Supplementary note: sequential side-chain swaps in a two-helix minibinder against a DHH family protein from Helicobacter pylori

The target was a DHH family protein from Helicobacter pylori, possibly one domain of it: MPKKEALKIAKKRIFKNFLEEAKQHRPIVFYTDNDCDGMLAGSVLMSMCYRLGIKDFFFFSPLRNAHGYGFTDLALNDLLSQPCIFNPKTNQLVRLDYIKGQFQKTPLLFSADLGADLVSNIELQKILLESFEQCIITDHHKSFEVDWIDKNKIAYINLNDEKDANYYSGAFTSALVFSQIFQIQTTP
The starting design was a 66-residue minibinder: DYEKFLEKGVRALRKVIKRKARAGEPVTMARLAEALEAVYDRLERNGGLDNFTDEELLEAFENYLQ

Structure prediction before any mutation:
Amino acid sequence: MPKKEALKIAKKRIFKNFLEEAKQHRPIVFYTDNDCDGMLAGSVLMSMCYRLGIKDFFFFSPLRNAHGYGFTDLALNDLLSQPCIFNPKTNQLVRLDYIKGQFQKTPLLFSADLGADLVSNIELQKILLESFEQCIITDHHKSFEVDWIDKNKIAYINLNDEKDANYYSGAFTSALVFSQIFQIQTTP
Amino acid sequence: DYEKFLEKGVRALRKVIKRKARAGEPVTMARLAEALEAVYDRLERNGGLDNFTDEELLEAFENYLQ
């Protein structure tokens, strides 16, 4: 993402609040793909969290054979109800309710190049906001109309950039966007 | 300069991940994150990213992840 666009996005209230809540120990669940590029994106997200002083993060990386691609009904149901969220500090899978109980805070969601198609469904957006305080969704598909029920709590970042698509996966580009936006907010 | 490091480093790290997978020696996300931190710290101690070629970055990641 060009630095000009990253600066504009970083100034928006939802992104500032997301970073502030994360730095105040509200946990983040990162939603990444379960392949080589998703693993790489997750490693970049972890590294950046350490540099930003964000310590409380988890990963949900659904298996395509079991959950399909993106925000499928099966993936979402498991995210909300099953011990399928990876804790990289303990190497254990935990339930979303465990995270909510451990931190006594509703977690944040960051989706690394997954799920604008599913999240455009208003009913699924309601379900997400019952379980997550704020959601940032990234996706590299062509722009399409998205009817968001709460623009202060769900945000979408379009990764559609031909240069990024030529060199990097959408998942890694999403991790760089995370880095760019939140580093701008932590440096003068 | 961490973002510039990530852009160059990810190409090298992707090659390492694929080589390890083909060799039956997969690496974890946590190990990859450690490698990113360790290699970046090494670059900072040695004058920054501009003092390293793409091949030297690849070698640094491979050596760390042995």
């Amino acid at each position: 993402m060009p630095k000009k666009e990253a600066l504009k996005i970083a100034k928006k209230r939802i992104f500032k609040n997301f970073l502030e809540e994360a730095k105040q120990h509200r946990p983040i669940v990162f939603y990444t793909d379960n392949d080589c590029d998703g693993m790489l994106a997750g490693s970049v997200l972890m590294s950046m969290c350490y540099r930003l002083g964000i310590k409380d993060f988890f990963f949900f990386s659904p298996l395509r054979n079991a959950h399909g691609y993106g925000f499928t009904d099966l993936a979402l149901n498991d995210l909300l109800s099953q011990p399928c969220i990876f804790n990289p500090k303990t190497n254990q899978l935990v339930r979303l309710d465990y995270i909510k109980g451990q931190f006594q805070k509703t977690p944040l969601l960051f989706s690394a190049d997954l799920g604008a198609d599913l999240v455009s469904n208003i009913e699924l957006q309601k379900i997400l906001l019952e379980s997550f305080e704020q959601c940032i969704i990234t996706d590299h598909h062509k722009s399409f109309e998205v009817d968001w029920i709460d623009k202060n709590k769900i945000a979408y970042i379009n990764l559609n950039d031909e240069k990024d698509a030529n060199y990097y996966s959408g998942a890694f580009t999403s991790a760089l966007v995370f880095s760019q936006i939140f580093q701008i907010q932590t440096t003068p | 300069d961490y973002e510039k490091f990530l852009e160059k480093g990810v190409r090298a790290l992707r090659k390492v991940i694929k080589r390890k997978a083909r060799a039956g020696e997969p690496v974890t996300m946590a190990r990859l994150a450690e490698a990113l931190e360790a290699v970046y710290d090494r670059l900072e101690r040695n004058g920054g990213l501009d003092n390293f070629t793409d091949e030297e970055l690849l070698e640094a990641f491979e050596n760390y992840l042995q």
Every structure and every effect on binding described here was computed, the latter from how a structure prediction model judged the interface, and none was measured.

The first mutant carried three swaps, L6→M, E7→D and L36→D, and was scored against the template, meaning the best design so far, here the starting design. Its binding was predicted to be far worse, so the template stayed as it was. In the template, the binder's L6 (first helix) lay against the target's V44, E7 made only marginal contact with the target's Y168, and L36 (second helix) sat against the target's S43, V44 and S47. The mutant gave no reliable pose, so its new contacts cannot be read. A likely factor is L36→D, which would put a charge where a greasy side chain had met V44, but the three swaps were not separated.

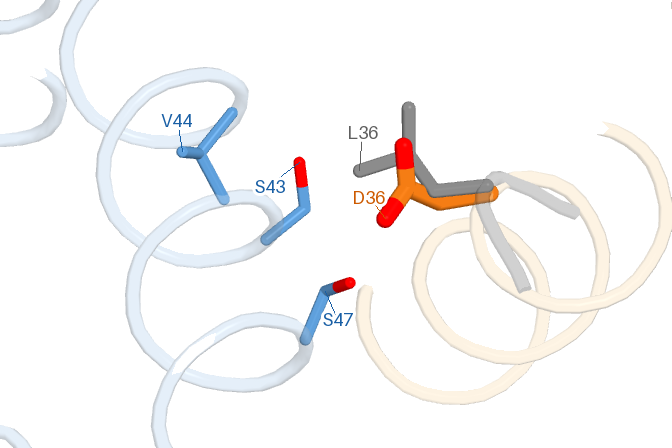
Close-up of L36→D, with the old side chain in gray, the new one in orange and the target's S43, V44 and S47 in blue, the variant being laid onto the earlier design's pose. In every panel, a dashed line is a polar contact in that particular model; only those that persist from model to model count as bonds in the text.

Next came a single swap in the first helix, V10→I. A binder carrying it was predicted to hold its affinity at about the same level, and the template was kept. V10 had rested on the target's L40 and F172; I10 kept F172 and touched V44 in place of L40. Both side chains are branched and hydrophobic, which probably explains why one could stand in for the other.

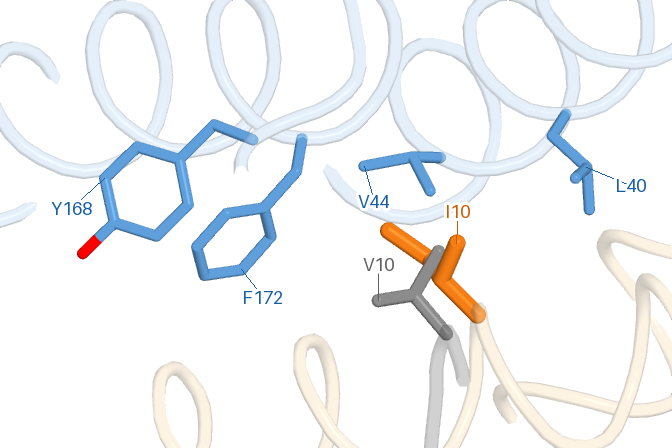
Close-up of V10→I with the target's L40, V44, Y168 and F172.

The following mutant combined E7→M and I17→E in the first helix with Y40→D in the second. With these swaps the binder was predicted to grip the target worse, and they were dropped. The pose itself changed. M7 gained contacts with the target's M46, F86 and P88, and E17 left C36 and L40 for a hydrogen bond to S47 and a salt bridge with R51. Y40 had lain against the target's R51, whereas D40 came close to the target's D37. Two like charges near each other may have cost more than the new contacts returned, though the swaps cannot be told apart.

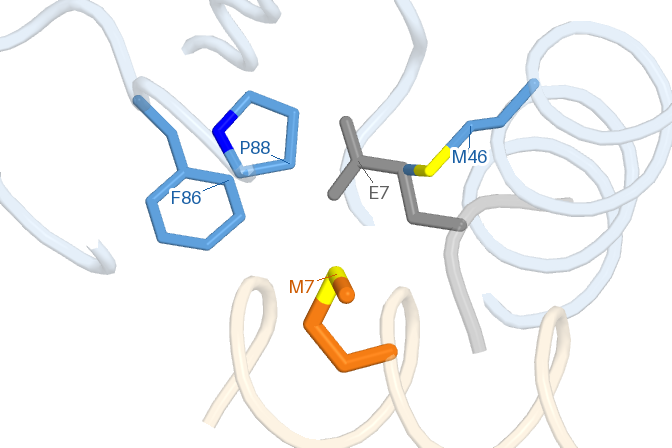
Close-up of E7→M with the target's M46, F86 and P88, the old binder being laid onto the new pose.

K4→R, R11→P and N51→T were then tried together. Relative to the template, they were predicted to leave the binder about equally potent, and the template was retained. Residues 4 and 51 of the binder had no steady contact with the target before or after. R11, in the first helix, had made a hydrogen bond to the target's Y167, and P11 lost it. That bond probably contributed little, since its loss came with no clear predicted penalty.

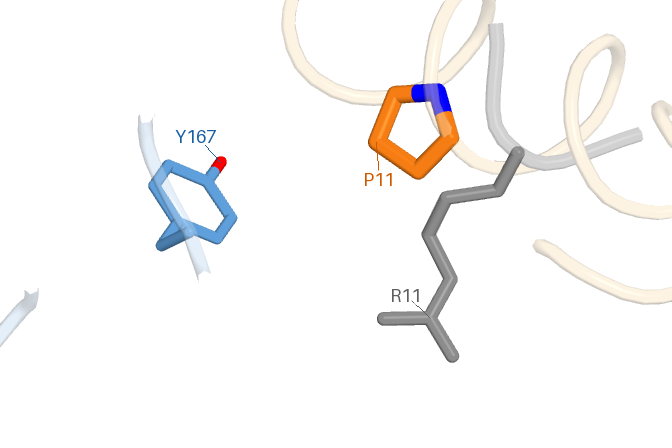
Close-up of R11→P with the target's Y167.

Consider R14→H, L36→I and E37→H together. Relative to the template, the predicted affinity was lowered, and the swaps were not kept. I36 touched the same target residues as L36 had. H14 exchanged a salt bridge with the target's D37 for a hydrogen bond to it, still resting on L40 and adding C36. H37 kept a hydrogen bond to S47 and reached Y50, but lost the salt bridge that E37 had made with the target's R51. A33 also lost its contact with S43. The weakening may reflect the two lost charge pairs, although no swap was tested alone.

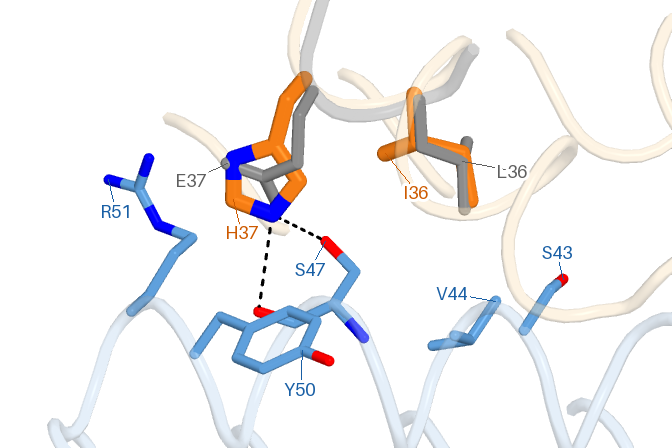
Close-up of L36→I and E37→H with the target's S43, V44, S47, Y50 and R51.

A mutant with the single swap L36→W was built from the template. Toward the target it was predicted to be the weaker binder, and L36 was kept. W36 still met V44 and S47 but lost S43. Around it, Y2 gave up its hydrogen bond to S47 and its contact with R51, and L6 moved from V44 to A175, while E3 and K18 picked up L176 and C36. The indole is probably too bulky here, displacing neighbors that had been well placed.

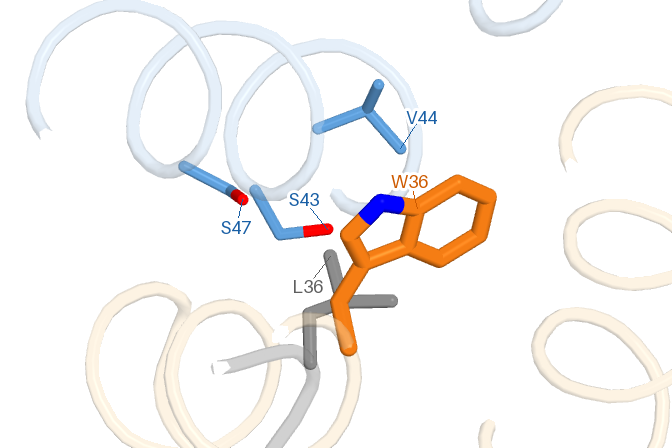
Close-up of L36→W with the target's S43, V44 and S47.

L13→V, another single swap, lies in the first helix. Scored against the template, its binding was predicted to be worse, and L13 stayed. Both side chains rested on the target's L40. Elsewhere, K18 gained C36 and Y2 lost M48. Valine is the smaller residue and probably fills the space beside L40 less completely, though the contacts alone show little difference.

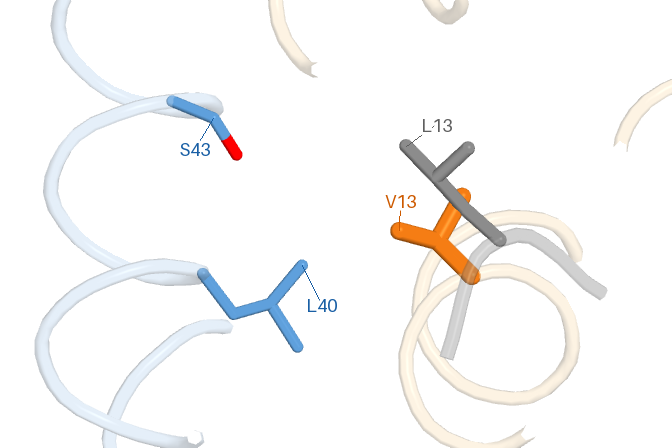
Close-up of L13→V with the target's L40 and S43.

R11→S, L13→Q and E37→K went in together. A binder carrying all three was predicted to lose a great deal of affinity, and the template was unchanged. R11 had bonded to the target's Y167, L13 had covered L40, and E37 had held S47 by a hydrogen bond and R51 by a salt bridge. No dependable pose emerged for the mutant. One plausible cause is E37→K, which would set a positive charge where a negative one had faced R51, but L13→Q may have contributed as well.

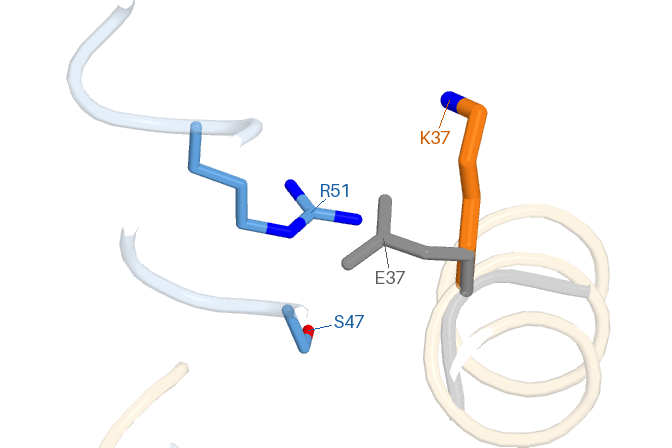
Close-up of E37→K with the target's S47 and R51, the variant being laid onto the earlier design's pose.

The next mutant joined E7→A in the first helix to L32→M and A33→M in the second. With these swaps the binder was predicted to grip the target about the same, and the template was kept. M32 retained M39 and S43 and added L40. M33 retained S43 and M46 and added S47 and Y50. A7 made only slight contact with Y168 and F172, and L6 lost V44. The longer side chains reached more of the target, yet the contacts do not settle why this brought no predicted gain.

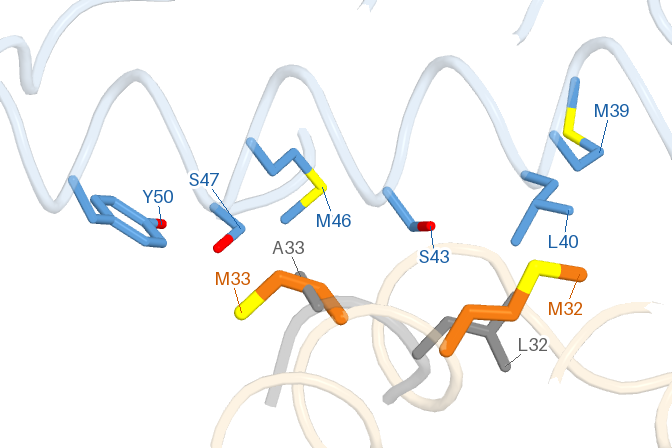
Close-up of L32→M and A33→M with the target's M39, L40, S43, M46, S47 and Y50.

A30→V was a single swap in the second helix. Relative to the template, it was predicted to make the binder more potent, and V30 was carried forward into a new template. A30 had scarcely met the target's M46. V30 lay against M46, F86 and P88. The larger hydrophobic side chain probably covers a greasy patch that alanine was too short to fill.

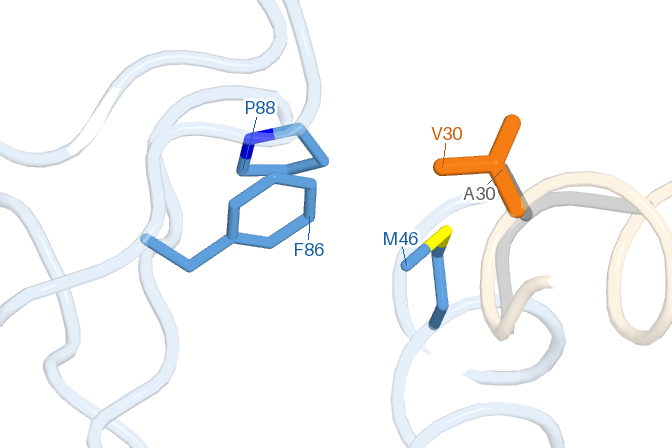
Close-up of A30→V with the target's M46, F86 and P88.

On this new template, Y2→R, E7→S and I17→V were combined in the first helix. Relative to the template, the predicted affinity was lowered, and none of the three was kept. R2 preserved the hydrogen bond to S47 but lost M48 and stood close to the target's R51, a residue of like charge. S7 kept a hydrogen bond to Y168 with less contact around it. V17 held C36 but not L40, and V30 lost P88. Repulsion between R2 and R51 is a reasonable suspect, unproven while the swaps came together.

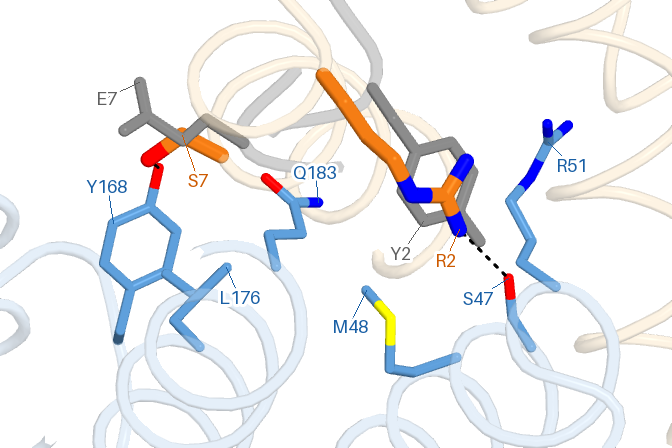
Close-up of Y2→R and E7→S with the target's S47, M48, R51, Y168, L176 and Q183.

L32→M, A33→E and E37→N, all in the second helix, were then built into the template. Toward the target this mutant was predicted to be the stronger binder, and all three swaps were carried forward. M32 again added L40 to M39 and S43. E33 reached S47 and Y50 as well as S43 and M46. N37 made only slight contact with S47 and R51, giving up E37's hydrogen bond and salt bridge, and the binder's D41 also lost its salt bridge with R51. The polar end of E33 may suit its partly polar surroundings, but the swaps were not separated.

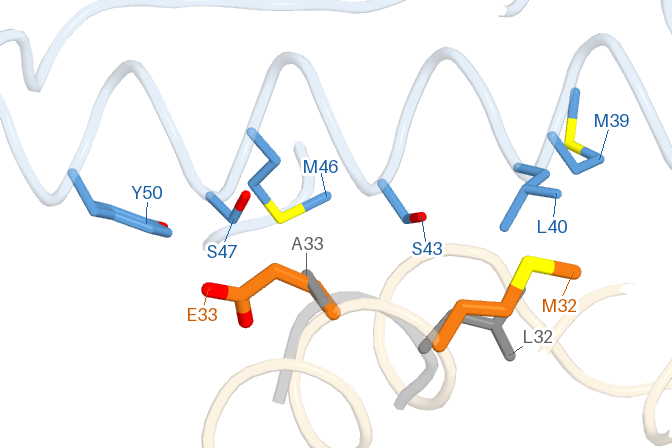
Close-up of L32→M and A33→E with the target's M39, L40, S43, M46, S47 and Y50.

Three first-helix swaps followed: L6→F, L13→V and R14→M. Scored against the updated template, binding was predicted to be far worse, and the template stood. L6 had rested on the target's V44 and M48, L13 on L40, and R14 on L40 while pairing with D37. The mutant yielded no trustworthy pose. R14→M would remove the positive charge facing D37, which may account for part of the loss, but the shares of the three cannot be assigned.

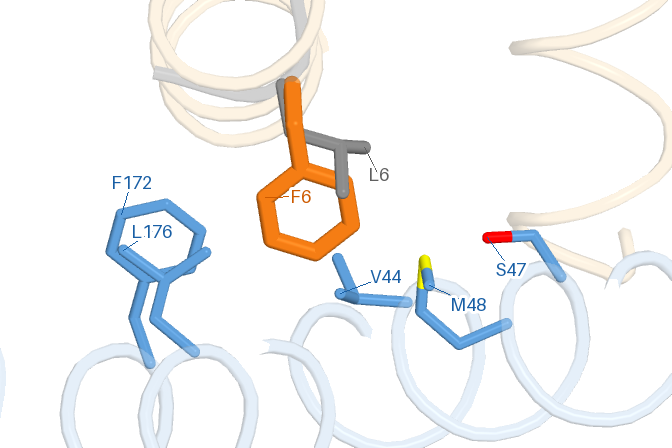
Close-up of L6→F with the target's V44, S47, M48, F172 and L176, the variant being laid onto the earlier design's pose.

L6→F was then tried with V10→W and M29→Q. A binder with this set was predicted to lose much of its affinity, and the swaps were discarded. V10 had touched L40 and F172, and M29, in the second helix, had sat among the target's M39, G42, S43, M46 and F59. Again the model settled on no clear pose. Q29 would place a polar amide in largely hydrophobic surroundings, one possible reason among several, since two bulkier aromatics arrived with it.

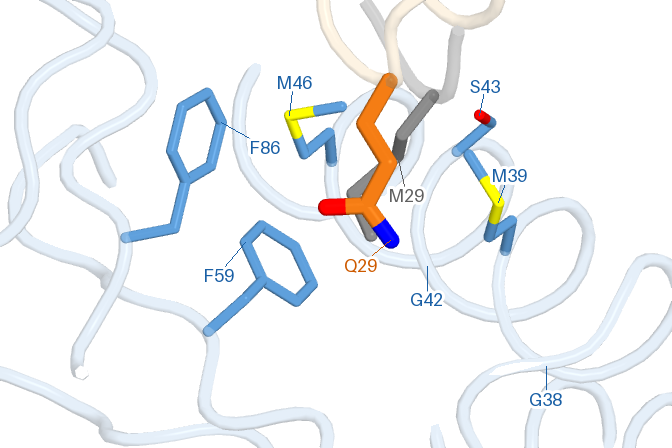
Close-up of M29→Q with the target's G38, M39, G42, S43, M46, F59 and F86.

K18→L was a single swap in the first helix. With it, the binder was predicted to grip the target far worse, and K18 was kept. K18 had made only slight contact with the target's D37, whereas L18 lay against M46 in a shifted pose. In that pose L6 lost M48, I17 lost L40 and M32 lost S43. The lysine's positive charge near D37 may help hold the preferred pose, while a greasy leucine seems to favor another.

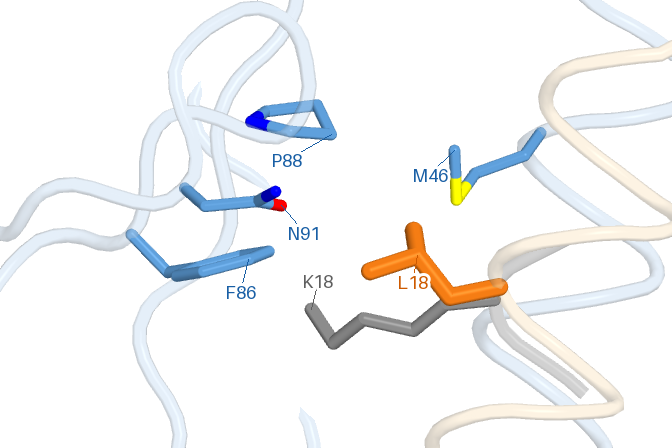
Close-up of K18→L with the target's M46, F86, P88 and N91, the old binder being laid onto the new pose.

Y2→A, E7→P and R11→H were combined next. Relative to the template, they were predicted to make the binder far less potent, and the template was unchanged. Y2 had bonded to S47 and lain against S47, M48 and R51; A2 kept only a trace of contact with R51. P7 lay against Y168, H11 just reached Y167, and N37 gained a hydrogen bond to S47. Loss of the large aromatic ring at position 2 is the likeliest contact-based reason, though the other two swaps cannot be excluded.

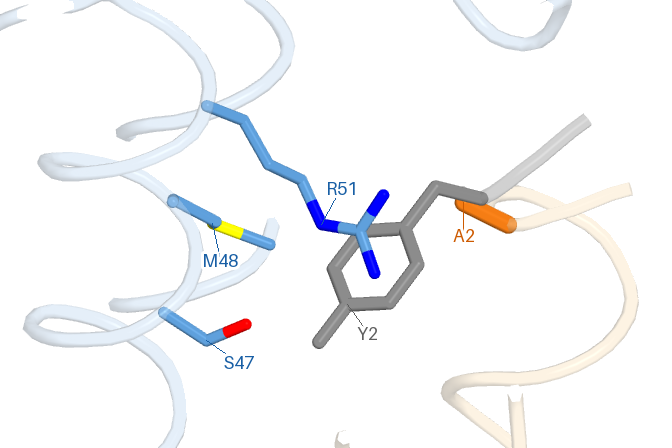
Close-up of Y2→A with the target's S47, M48 and R51.

E3→F, M32→N and E33→M formed another set. Relative to the template, the predicted affinity was greatly lowered, and the swaps were rejected. E3 had held the target's Q180 by a hydrogen bond, while F3 rested on M48 and S179. N32 kept only a slight touch on S43, losing M39 and L40. M33 lost Y50. The backbone of M29 gained a hydrogen bond to S43, and N37 gained one to S47. The short, polar N32 probably covers M39 and L40 poorly, but it was not tested alone.

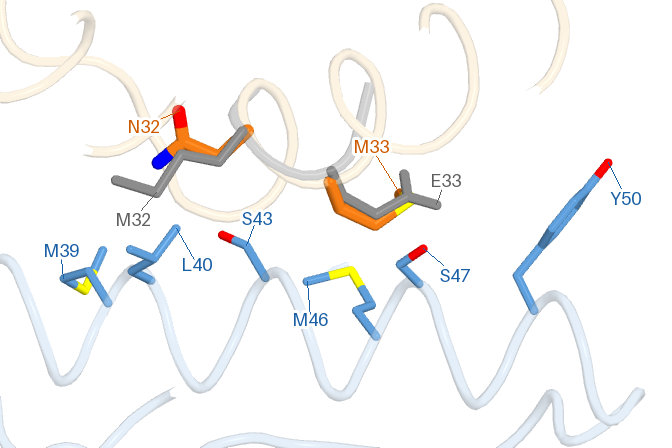
Close-up of M32→N and E33→M with the target's M39, L40, S43, M46, S47 and Y50.

I17→V was then built alone into the template. Toward the target it was predicted to be neither clearly stronger nor clearly weaker, and I17 was retained. I17 had rested on L40, and V17 rested on C36 instead. V10 lost L40, while R11 gained a hydrogen bond to Y168. Isoleucine and valine are similar in shape and greasiness, which probably explains the small effect.

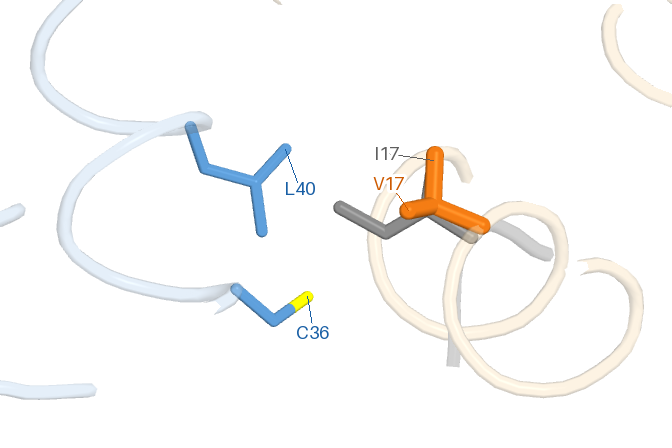
Close-up of I17→V with the target's C36 and L40.

The best design overall was therefore the template formed by A30→V followed by L32→M, A33→E and E37→N, and its binding was predicted to be far better than that of the starting design: DYEKFLEKGVRALRKVIKRKARAGEPVTMVRMEEALNAVYDRLERNGGLDNFTDEELLEAFENYLQ

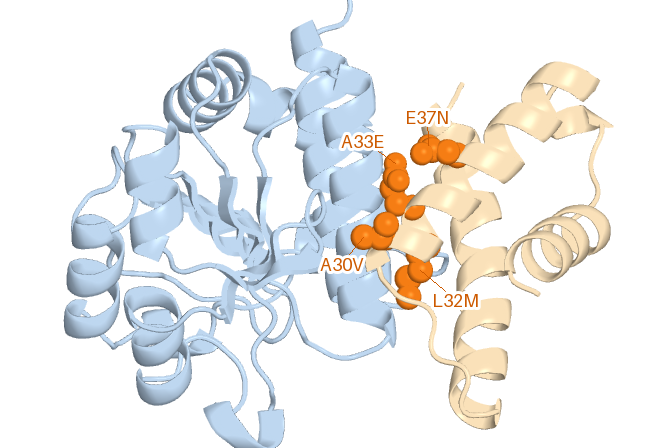
The whole final complex, with the target in pale blue, the binder in pale orange and the side chains that differ from the start shown as orange spheres.

Taken together, the predictions favor a binder that lays two helices against the target's helical surface around L40, V44 and S47. In the first helix, position 13 wants leucine against L40, since valine alone was predicted to be weaker. Positions 10 and 17 want branched hydrophobic residues, with valine and isoleucine nearly interchangeable. K18 is best left in place, as leucine alone was predicted to be highly damaging. Y2 beside S47, M48 and R51, L6 against V44 and M48, and R14 paired with D37 also appear worth keeping, but their replacements were tested only in groups.

In the second helix, position 30 wants a side chain large enough to cover F86 and P88, and valine did so with a predicted gain of its own. L36 suits the S43 and V44 surface, where tryptophan alone was predicted to be too much. M29 probably needs to stay hydrophobic. M32, E33 and N37 are favored as a set, and their separate shares are unknown; the earlier pairing of M32 with M33, alongside A7, brought no clear predicted change.

What to avoid follows from the same evidence, some of it from combined swaps: added positive charge near R51, negative charge near D37, polar side chains facing L40 or the pocket around M29, and bulky aromatics where the helices already fit closely. R11 seems more forgiving, since its exchange for proline, made with two swaps away from the interface, was predicted to cost little.